Interviewer: What is the target, and what is the starting design?

The target is a putative two-component response transcriptional regulator of the OmpR family: MMSSHNATVATDAALPGNARILCVEDDREIASLITEVLQDHGFSPRFVASAAAMNDLLQREPFDLIMLDLMLPDEDGMSICRRLRQTSGVPIIMVTAKGEDIDRILGLELGADDYVVKPFNPRELVARIRALLRRAQGYSGAMGTRRLSPMRFDGWRIDPTTRSLADPEGVKITLTSAEFDILLAFCRNSGRVMSREQLIELAHGGQAGPVERSIDVHISRIRQKIEPGAKSWSMIKTVRLGGYVFTPRVETIDDGH

The starting design is a 63-residue minibinder: SAYLEVAKELKEEKERWLKTLYLKLEANKGSKENADDIREKIEFTKSTIKLLEDVIKELERRM

Predicted structure:
Amino acid sequence: MMSSHNATVATDAALPGNARILCVEDDREIASLITEVLQDHGFSPRFVASAAAMNDLLQREPFDLIMLDLMLPDEDGMSICRRLRQTSGVPIIMVTAKGEDIDRILGLELGADDYVVKPFNPRELVARIRALLRRAQGYSGAMGTRRLSPMRFDGWRIDPTTRSLADPEGVKITLTSAEFDILLAFCRNSGRVMSREQLIELAHGGQAGPVERSIDVHISRIRQKIEPGAKSWSMIKTVRLGGYVFTPRVETIDDGH
Amino acid sequence: SAYLEVAKELKEEKERWLKTLYLKLEANKGSKENADDIREKIEFTKSTIKLLEDVIKELERRM
């Protein structure tokens, strides 16, 4: 889509219409429920019942988000998630029959952006999907150019427009969708304590539940990517009782320089 | 199984990260604030490793 030079949206917040969501789920009753919820909210769901069918479809069609069931007949969802993350930052929501902390934590540690527990709360599901897809809406031109300008911190470069991160040597670093949004929020709020609730709103659409540990997992993964060496400055600090704070000085980059 | 292999690989990744965190701690012993922050990261990483050990043990029991 060519960028609009004069499109002004003065009314309701735009939904990500026609967003293509690949749902990997072998239970037909659950697939029917998800289809109804997603269609009612303007999404374009596609369903496959196995990892093999998922692989075939991904080679033929692009998708904006993947809902990935943990328990599939041919390959477990954890293995699929790890494999997808080696080559892609596509938003992944894990779907689990049990809400045990261990399955949620492992899914996030393997690179999932979020999770949902069956049976679904439709409002929760939609909110989590919208949070992960927000990056496409943020490119619509409704924001000022300053919010879309690249930023630099300790030699790193983060670019909201391309949704990219480069280290001080210029090497691109792959982030999940949730990791990018969290790091971007830190860059925009450097020096301010960000509560877990604020981070949950950014990454997970404000959904209730035992979400606080999911933010800690996201933070831990970001730290591993931006604080990798023994001599690296500690950029994201934990604040007791408060959340997290981003300590580097952040500068906006003008293309004229 | 594939899940068991993934859990083992993730545990190895976290163990390497834990080793890096101990090196960071040594480099920051001169700052109590920085050292305390790194210790908190160490404890979180240890907790994740323990969780993975429990998962691996349970998966091996099922085999």

Designer: The binder has two helices. The first runs from the target's Met78, Arg82 and Leu110 to its loop around Ala230. The second returns past the target's Arg223 and Ser220 to a hydrophobic patch at Ile102, Ile105 and Leu106. Every structure and binding outcome here is computed, not measured.

Interviewer: Would Leu10Tyr/Phe44Trp in the binder help or hurt the interaction with the target?

Designer: Hurt, by the prediction. In the starting design, our template for now, Leu10 rests against the target's Glu109 and Leu110, and Phe44 against its Asp216, Val217 and Ser220. The mutant cannot be placed reliably, so its contacts are unknown. Both replacements are larger and may crowd the interface, but neither can be singled out.

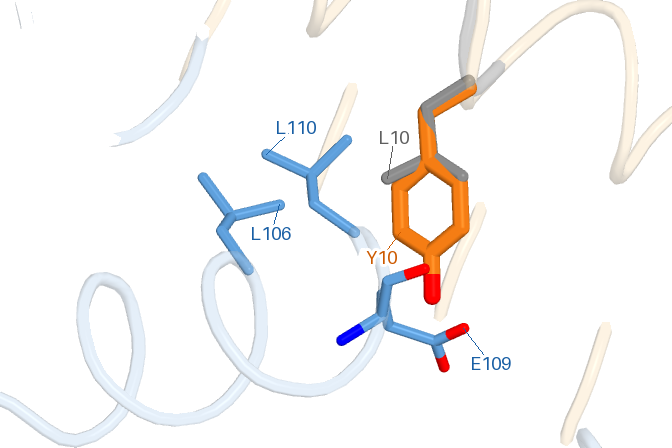
Leu10Tyr laid onto the template's pose near Leu106, Glu109 and Leu110, with the old side chain gray, the new one orange and target residues blue. In every panel, a dashed line is a polar contact in that particular model; only those that persist from model to model count as bonds in the text.

Interviewer: Consider Leu23Glu/Lys41Phe. Does it raise, lower or preserve binding?

Designer: It is predicted to raise it, and this mutant becomes the template. Lys41 pairs with the target's Glu227 and bonds to Ser234, but also sits close to the positive Arg223. Phe41 lies against Ser220 and Arg223, while the binder's Asp37 gains a salt bridge to that arginine. Glu23 only grazes the target's Ala230, which leucine rested on. Relief of charge repulsion is a plausible explanation, though the changes come together.

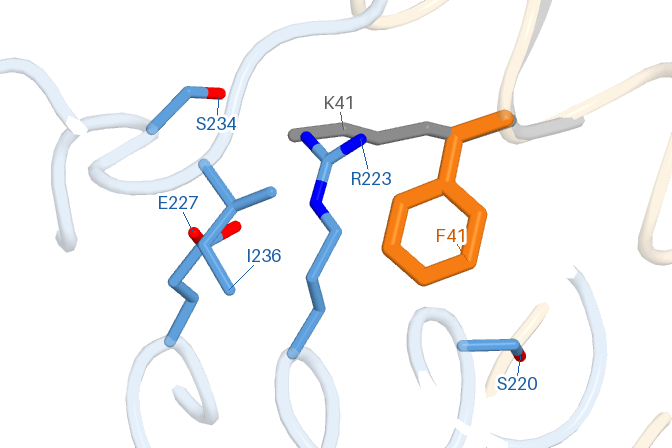
Lys41Phe among the target's Ser220, Arg223, Glu227, Ser234 and Ile236.

Interviewer: Does Asp36Glu leave the binder's affinity intact?

Designer: Yes, predicted affinity is about the same, so the template stays. Asp36, in the second helix, has no lasting contact with the target. The longer glutamate reaches the target's Arg240, but the binder's Thr48 loses a hydrogen bond to Glu109. That loss may offset the gain, or the new salt bridge may be worth little against competing water.

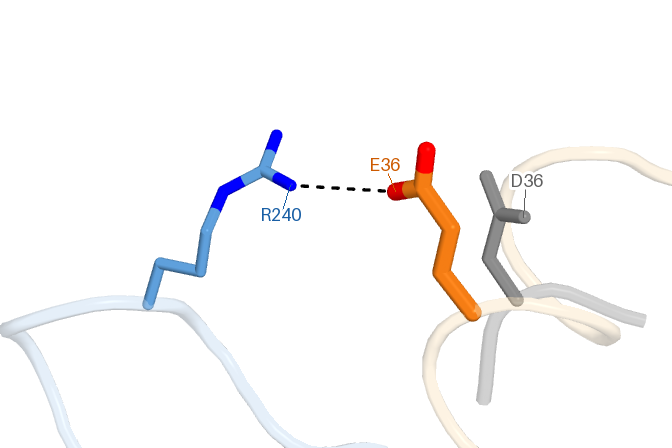
Asp36Glu beside the target's Arg240.

Interviewer: Tell me whether Tyr3Lys leaves binding better or worse than the template's.

Designer: Better, in the model, and it is carried forward. Near the start of the first helix, Tyr3 touches the target's Asp76, Met78 and Leu106 and hydrogen-bonds to Asp103. Lys3 turns that bond into a salt bridge and still lies along Leu106. A positive tip on a hydrocarbon stem seems to suit this acidic edge of the hydrophobic patch.

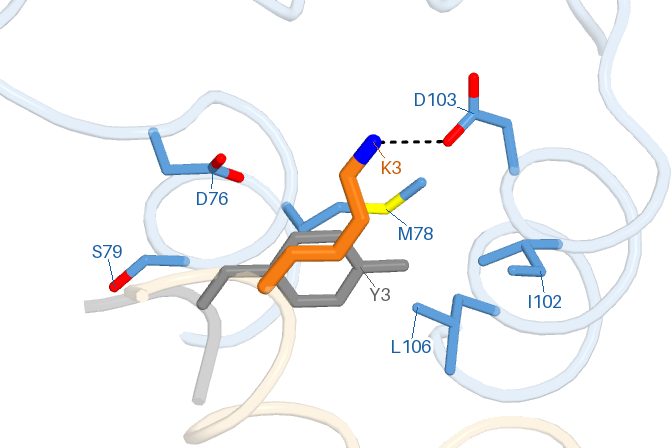
Tyr3Lys with the target's Asp76, Met78, Asp103 and Leu106.

Interviewer: Predict the effect of Lys24Trp on complex formation.

Designer: Complex formation is predicted to be disfavored. Lys24 hydrogen-bonds to the backbone of the target's loop at Glu227, Gly229 and Ser232. Tryptophan leans against that loop and Trp233 but makes none of those bonds. Exposed backbone carbonyls are good partners for an ammonium group, and ring contact apparently cannot make up for it.

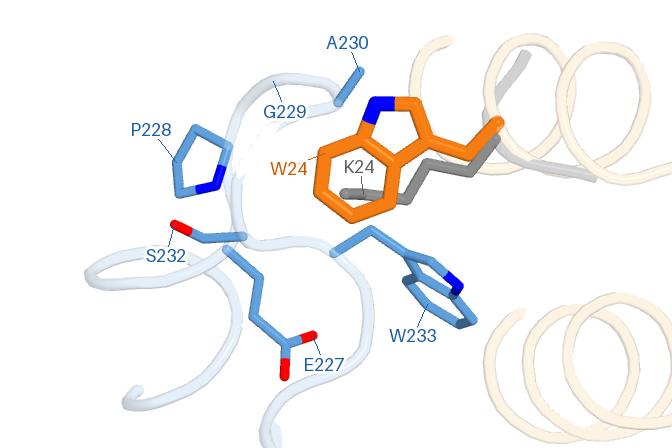
Lys24Trp at the target's loop from Glu227 to Trp233.

Interviewer: Would Val6His help or hurt?

Designer: It is expected to hurt. Val6 nestles against the target's Met78, Ser79 and Leu110. Histidine keeps those contacts and adds hydrogen bonds to Asp76 and Ser79, so the contacts alone don't explain the loss. Perhaps sheltering a polar ring beside methionine and leucine costs more than the bonds return.

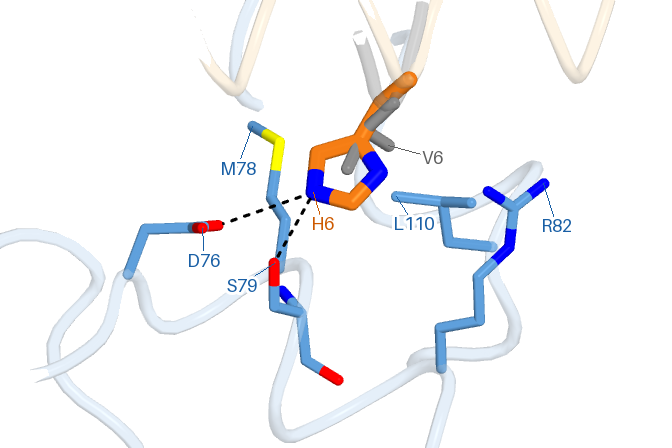
Val6His among the target's Asp76, Met78, Ser79 and Leu110.

Interviewer: Consider Phe44Trp by itself. Does it raise, lower or preserve binding?

Designer: It lowers predicted binding sharply. Both rings touch the target's Arg213, Asp216, Val217 and Ser220. Elsewhere contacts shift: the binder's Trp17 leaves Pro228 and its Asp37 leaves Lys237, while others form at the target's Trp233. The larger ring may force the binder to sit differently, though that is only an inference.

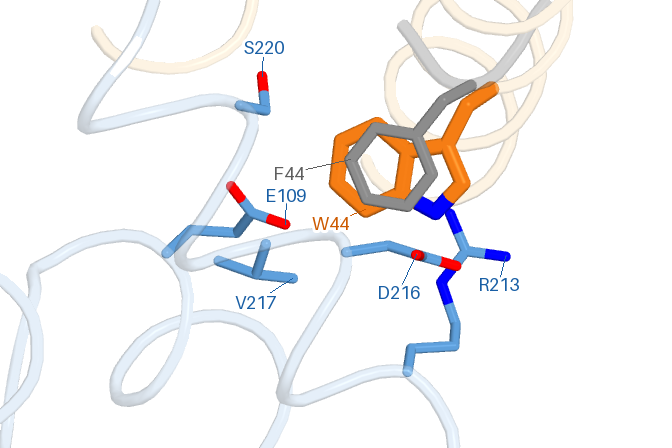
Phe44Trp against the target's Arg213, Asp216, Val217 and Ser220.

Interviewer: Does Leu51Phe/Leu59Glu leave affinity intact?

Designer: No, modeled affinity drops steeply. Leu51 touches the target's Ile105 and Arg213, whereas Phe51 lies over Ile102, Ile105 and Leu106. Leu59 covers Ile102, and glutamate gives up that contact. The binder's Val6 and Leu10 also lose hydrophobic contacts. Extra bulk at 51, lost coverage at 59, or both could be responsible.

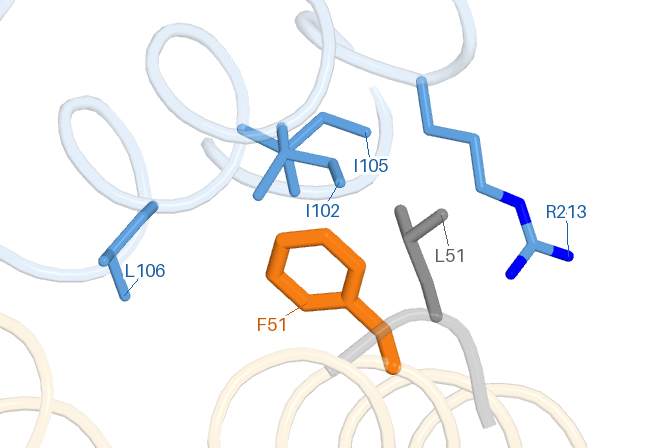
Leu51Phe with the target's Ile102, Ile105, Leu106 and Arg213.

Interviewer: Is binding better or worse with Glu9Arg/Glu58Tyr?

Designer: Far worse, as predicted here. Glu9 forms a salt bridge with the target's Arg82, and Arg9 puts a like charge beside it instead. Tyr58 touches the target's Ile102, as glutamate does, but the binder's Leu59 loses that residue and Val55 loses Ile105. Repulsion is a natural suspect, although the tyrosine may contribute.

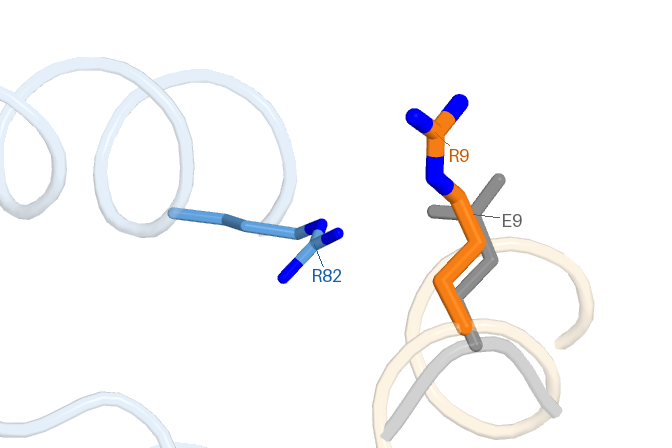
Glu9Arg next to the target's Arg82.

Interviewer: Predict what Phe44Leu does to complex formation.

Designer: It is predicted to be strongly disfavored. Leucine keeps the target's Asp216 and Val217 but no longer reaches Arg213 or Ser220, and the binder's Lys14 ends up near the like-charged Arg221. With both a smaller and a larger side chain faring badly, this site seems to select for phenylalanine's size and shape.

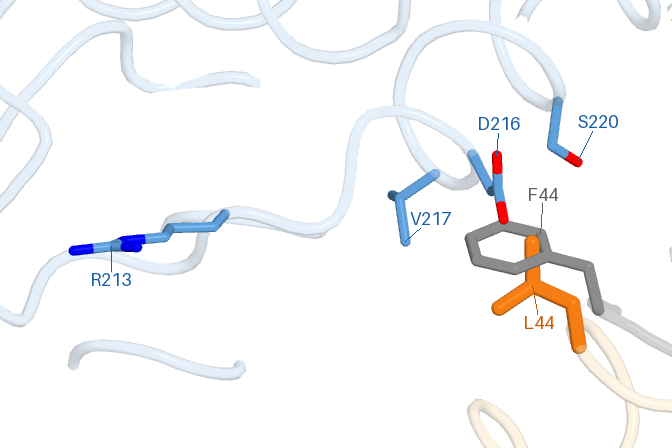
Phe44Leu against the target's Arg213, Asp216, Val217 and Ser220.

Interviewer: Would Val6Arg help or hurt?

Designer: Hurt, and badly, in the prediction. Arginine hydrogen-bonds to the target's Ser79 but abandons valine's fit against Met78 and Leu110. The binder's Leu10 and Val55 lose hydrophobic contacts too. Taken with histidine, this suggests that position 6 wants something compact and nonpolar.

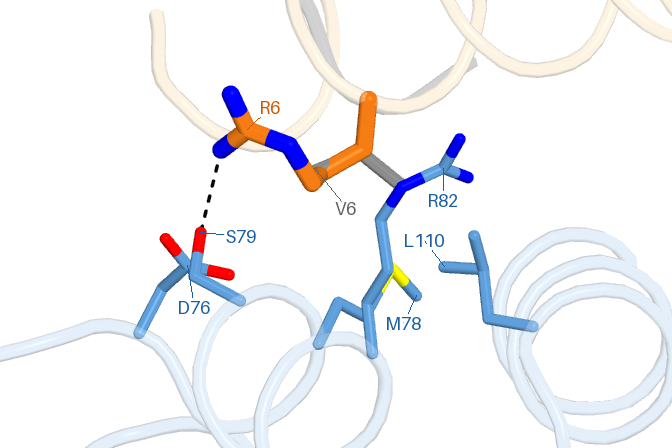
Val6Arg among the target's Met78, Ser79, Arg82 and Leu110.

Interviewer: Consider Leu10Tyr/Phe44Met/Arg62Lys. Does it raise, lower or preserve binding?

Designer: It lowers computed binding greatly, and the modeling finds no trustworthy arrangement for the complex. The changes affect Leu10 on the target's Leu110, Phe44 around its Val217, and Arg62's salt bridge to its Glu100. The outcome fits the sensitivity of position 44, but the blame cannot be divided.

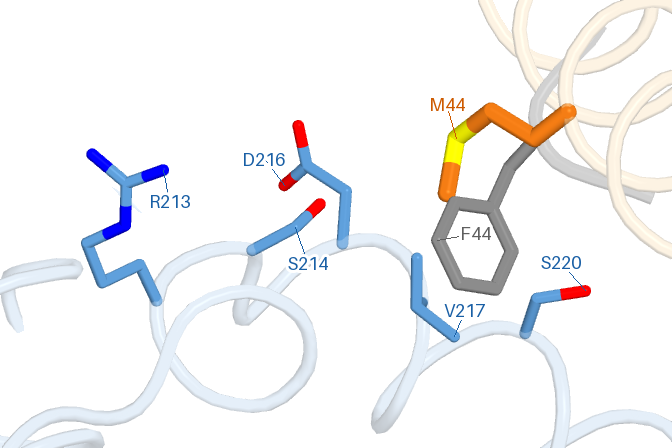
Phe44Met near the target's Arg213, Asp216, Val217 and Ser220.

Interviewer: Does Phe41Glu leave affinity intact?

Designer: No, predicted affinity actually increases, and this is the new template. Phe41 simply rests against the target's Ser220 and Arg223. Glutamate hydrogen-bonds to the serine, forms a salt bridge with the arginine and touches Trp233, which the binder's Leu21 now meets as well. A negative charge seems to complement this spot, where the original lysine faced its own charge.

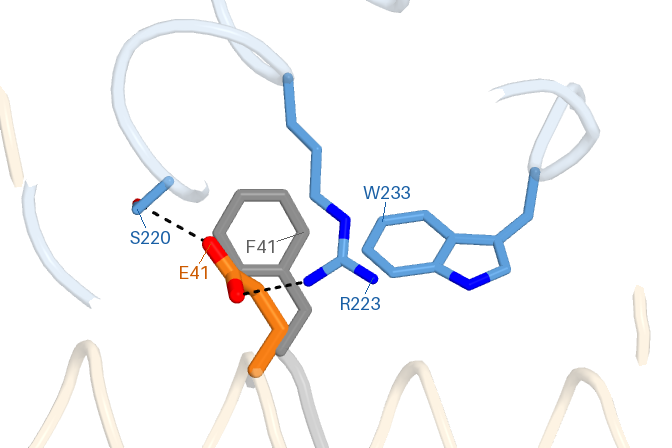
Phe41Glu with the target's Ser220, Arg223 and Trp233.

Interviewer: Tell me whether Leu21Asn/Asp36Ser binds better or worse than that template.

Designer: Worse, according to the model. Asn21 loses leucine's contact with the target's Trp233, and the binder's Lys24 loses backbone hydrogen bonds to Gly229 and Ala230. Neither aspartate nor serine at 36 engages the target consistently. That points toward the lost leucine, without isolating it.

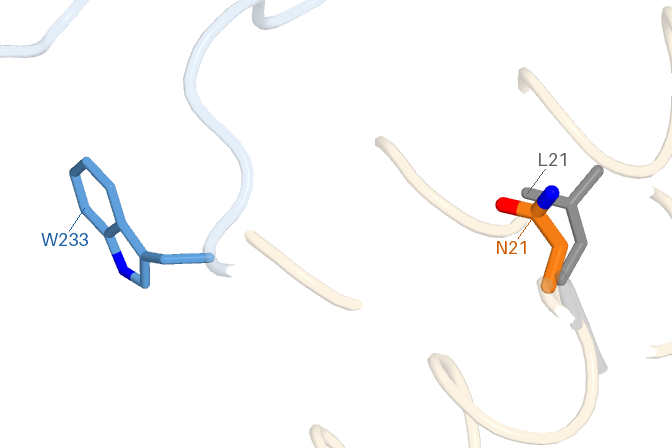
Leu21Asn beside the target's Trp233.

Interviewer: Predict the effect of Lys24Leu/Asn34Ile/Asp37Glu on complex formation.

Designer: It is expected to be disfavored. Leu24 and Ile34 still touch the target's Trp233, but Lys24's bonds to the loop backbone disappear, as do Asn34's to Trp233 and Lys237. Glu37 keeps the Arg223 salt bridge and the bond to Thr238's backbone, yet loses aspartate's bonds to the Trp233 and Thr238 side chains. Thinning this polar network probably causes the drop, with each change's share unknown.

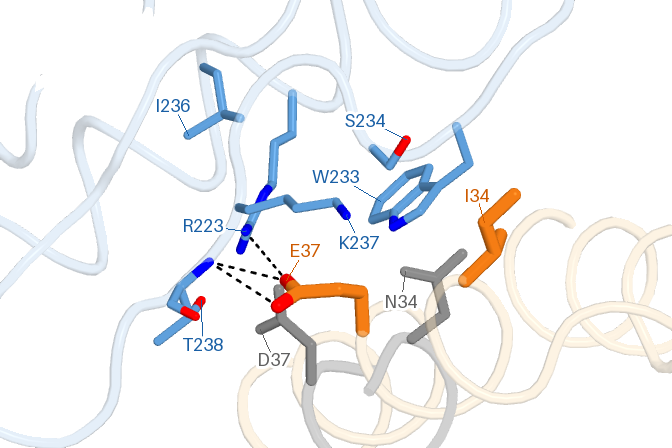
Asp37Glu and Asn34Ile near the target's Arg223, Trp233, Lys237 and Thr238.

Interviewer: Would Glu41Asn help or hurt?

Designer: The prediction is that it hurts. Shorter and uncharged, asparagine retains only the contact with the target's Trp233, losing the Ser220 hydrogen bond and the Arg223 salt bridge. The binder's Phe44 also slips off Ser220. Polarity alone seems insufficient here, and glutamate's reach and charge probably both matter.

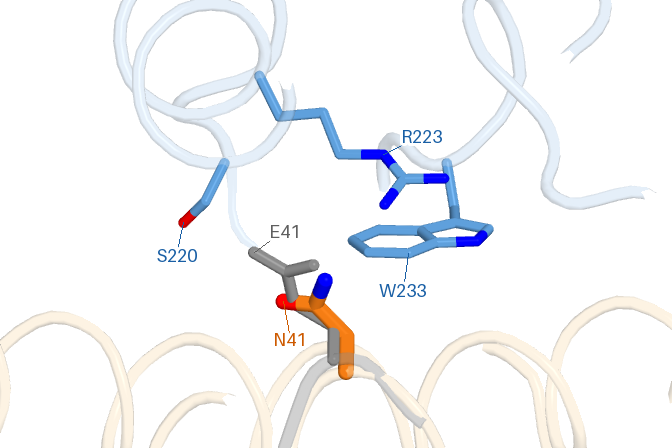
Glu41Asn with the target's Ser220, Arg223 and Trp233.

Interviewer: Consider Glu9Ile/Glu23Lys/Glu40Thr. Does it raise, lower or preserve binding?

Designer: It raises predicted binding, and the mutant becomes the template. Ile9 rests against the target's Arg82 without glutamate's salt bridge, though the binder's Glu13 pairs with that arginine in this model. Lys23 touches the target's Ala230, as glutamate does. Glu40 only brushes Thr238, and Thr40 makes no persistent contact. These contacts don't explain the gain, and no single change can take the credit.

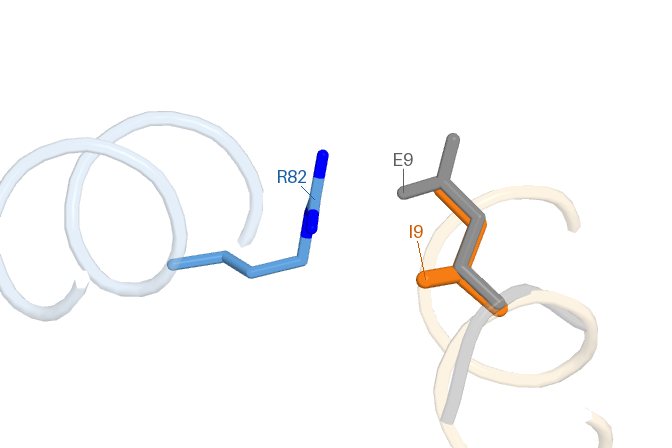
Glu9Ile next to the target's Arg82.

Interviewer: Which design comes out best overall?

Designer: That last mutant, which differs from the start by Tyr3Lys/Glu9Ile/Leu23Lys/Glu40Thr/Lys41Glu. It is predicted to bind far better than the starting design, and its interface is modeled with confidence.

Its sequence is: SAKLEVAKILKEEKERWLKTLYKKLEANKGSKENADDIRTEIEFTKSTIKLLEDVIKELERRM

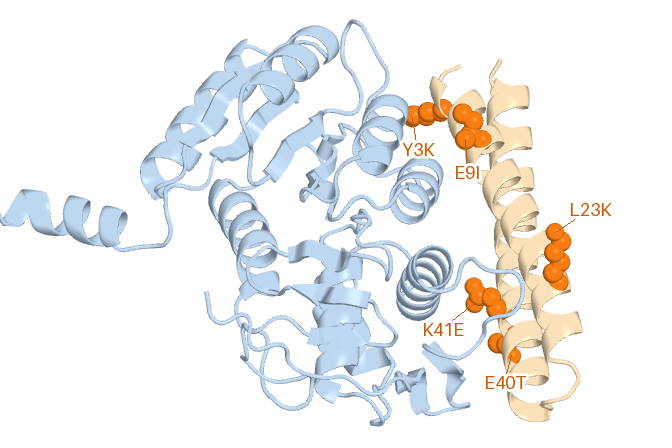
The final complex, with the target pale blue, the binder pale orange and side chains that differ from the start as orange spheres.

Interviewer: So what does this target want from a binder?

Designer: The predictions favor closely fitting nonpolar side chains: Phe44 over the target's Val217, and Val6 against its Met78 and Leu110. The best design also keeps Leu10 on Leu110, Leu21 on Trp233, and Leu51, Val55 and Leu59 along the target's Ile102 patch, although these were either unchanged or varied only in combination.

Around those, they favor matched polar groups: Lys3 for the target's Asp103, Glu41 for its Ser220 and Arg223, and Lys24 for its loop backbone, with Asn34 and Asp37 bonding around its Trp233.

They argue against resizing Phe44, putting large polar residues at position 6, and trading the loop's hydrogen bonds for hydrophobic contact. More tentatively, they discourage positive charges facing the target's Arg82 or Arg223. An added salt bridge or hydrogen bond does not by itself ensure better predicted binding.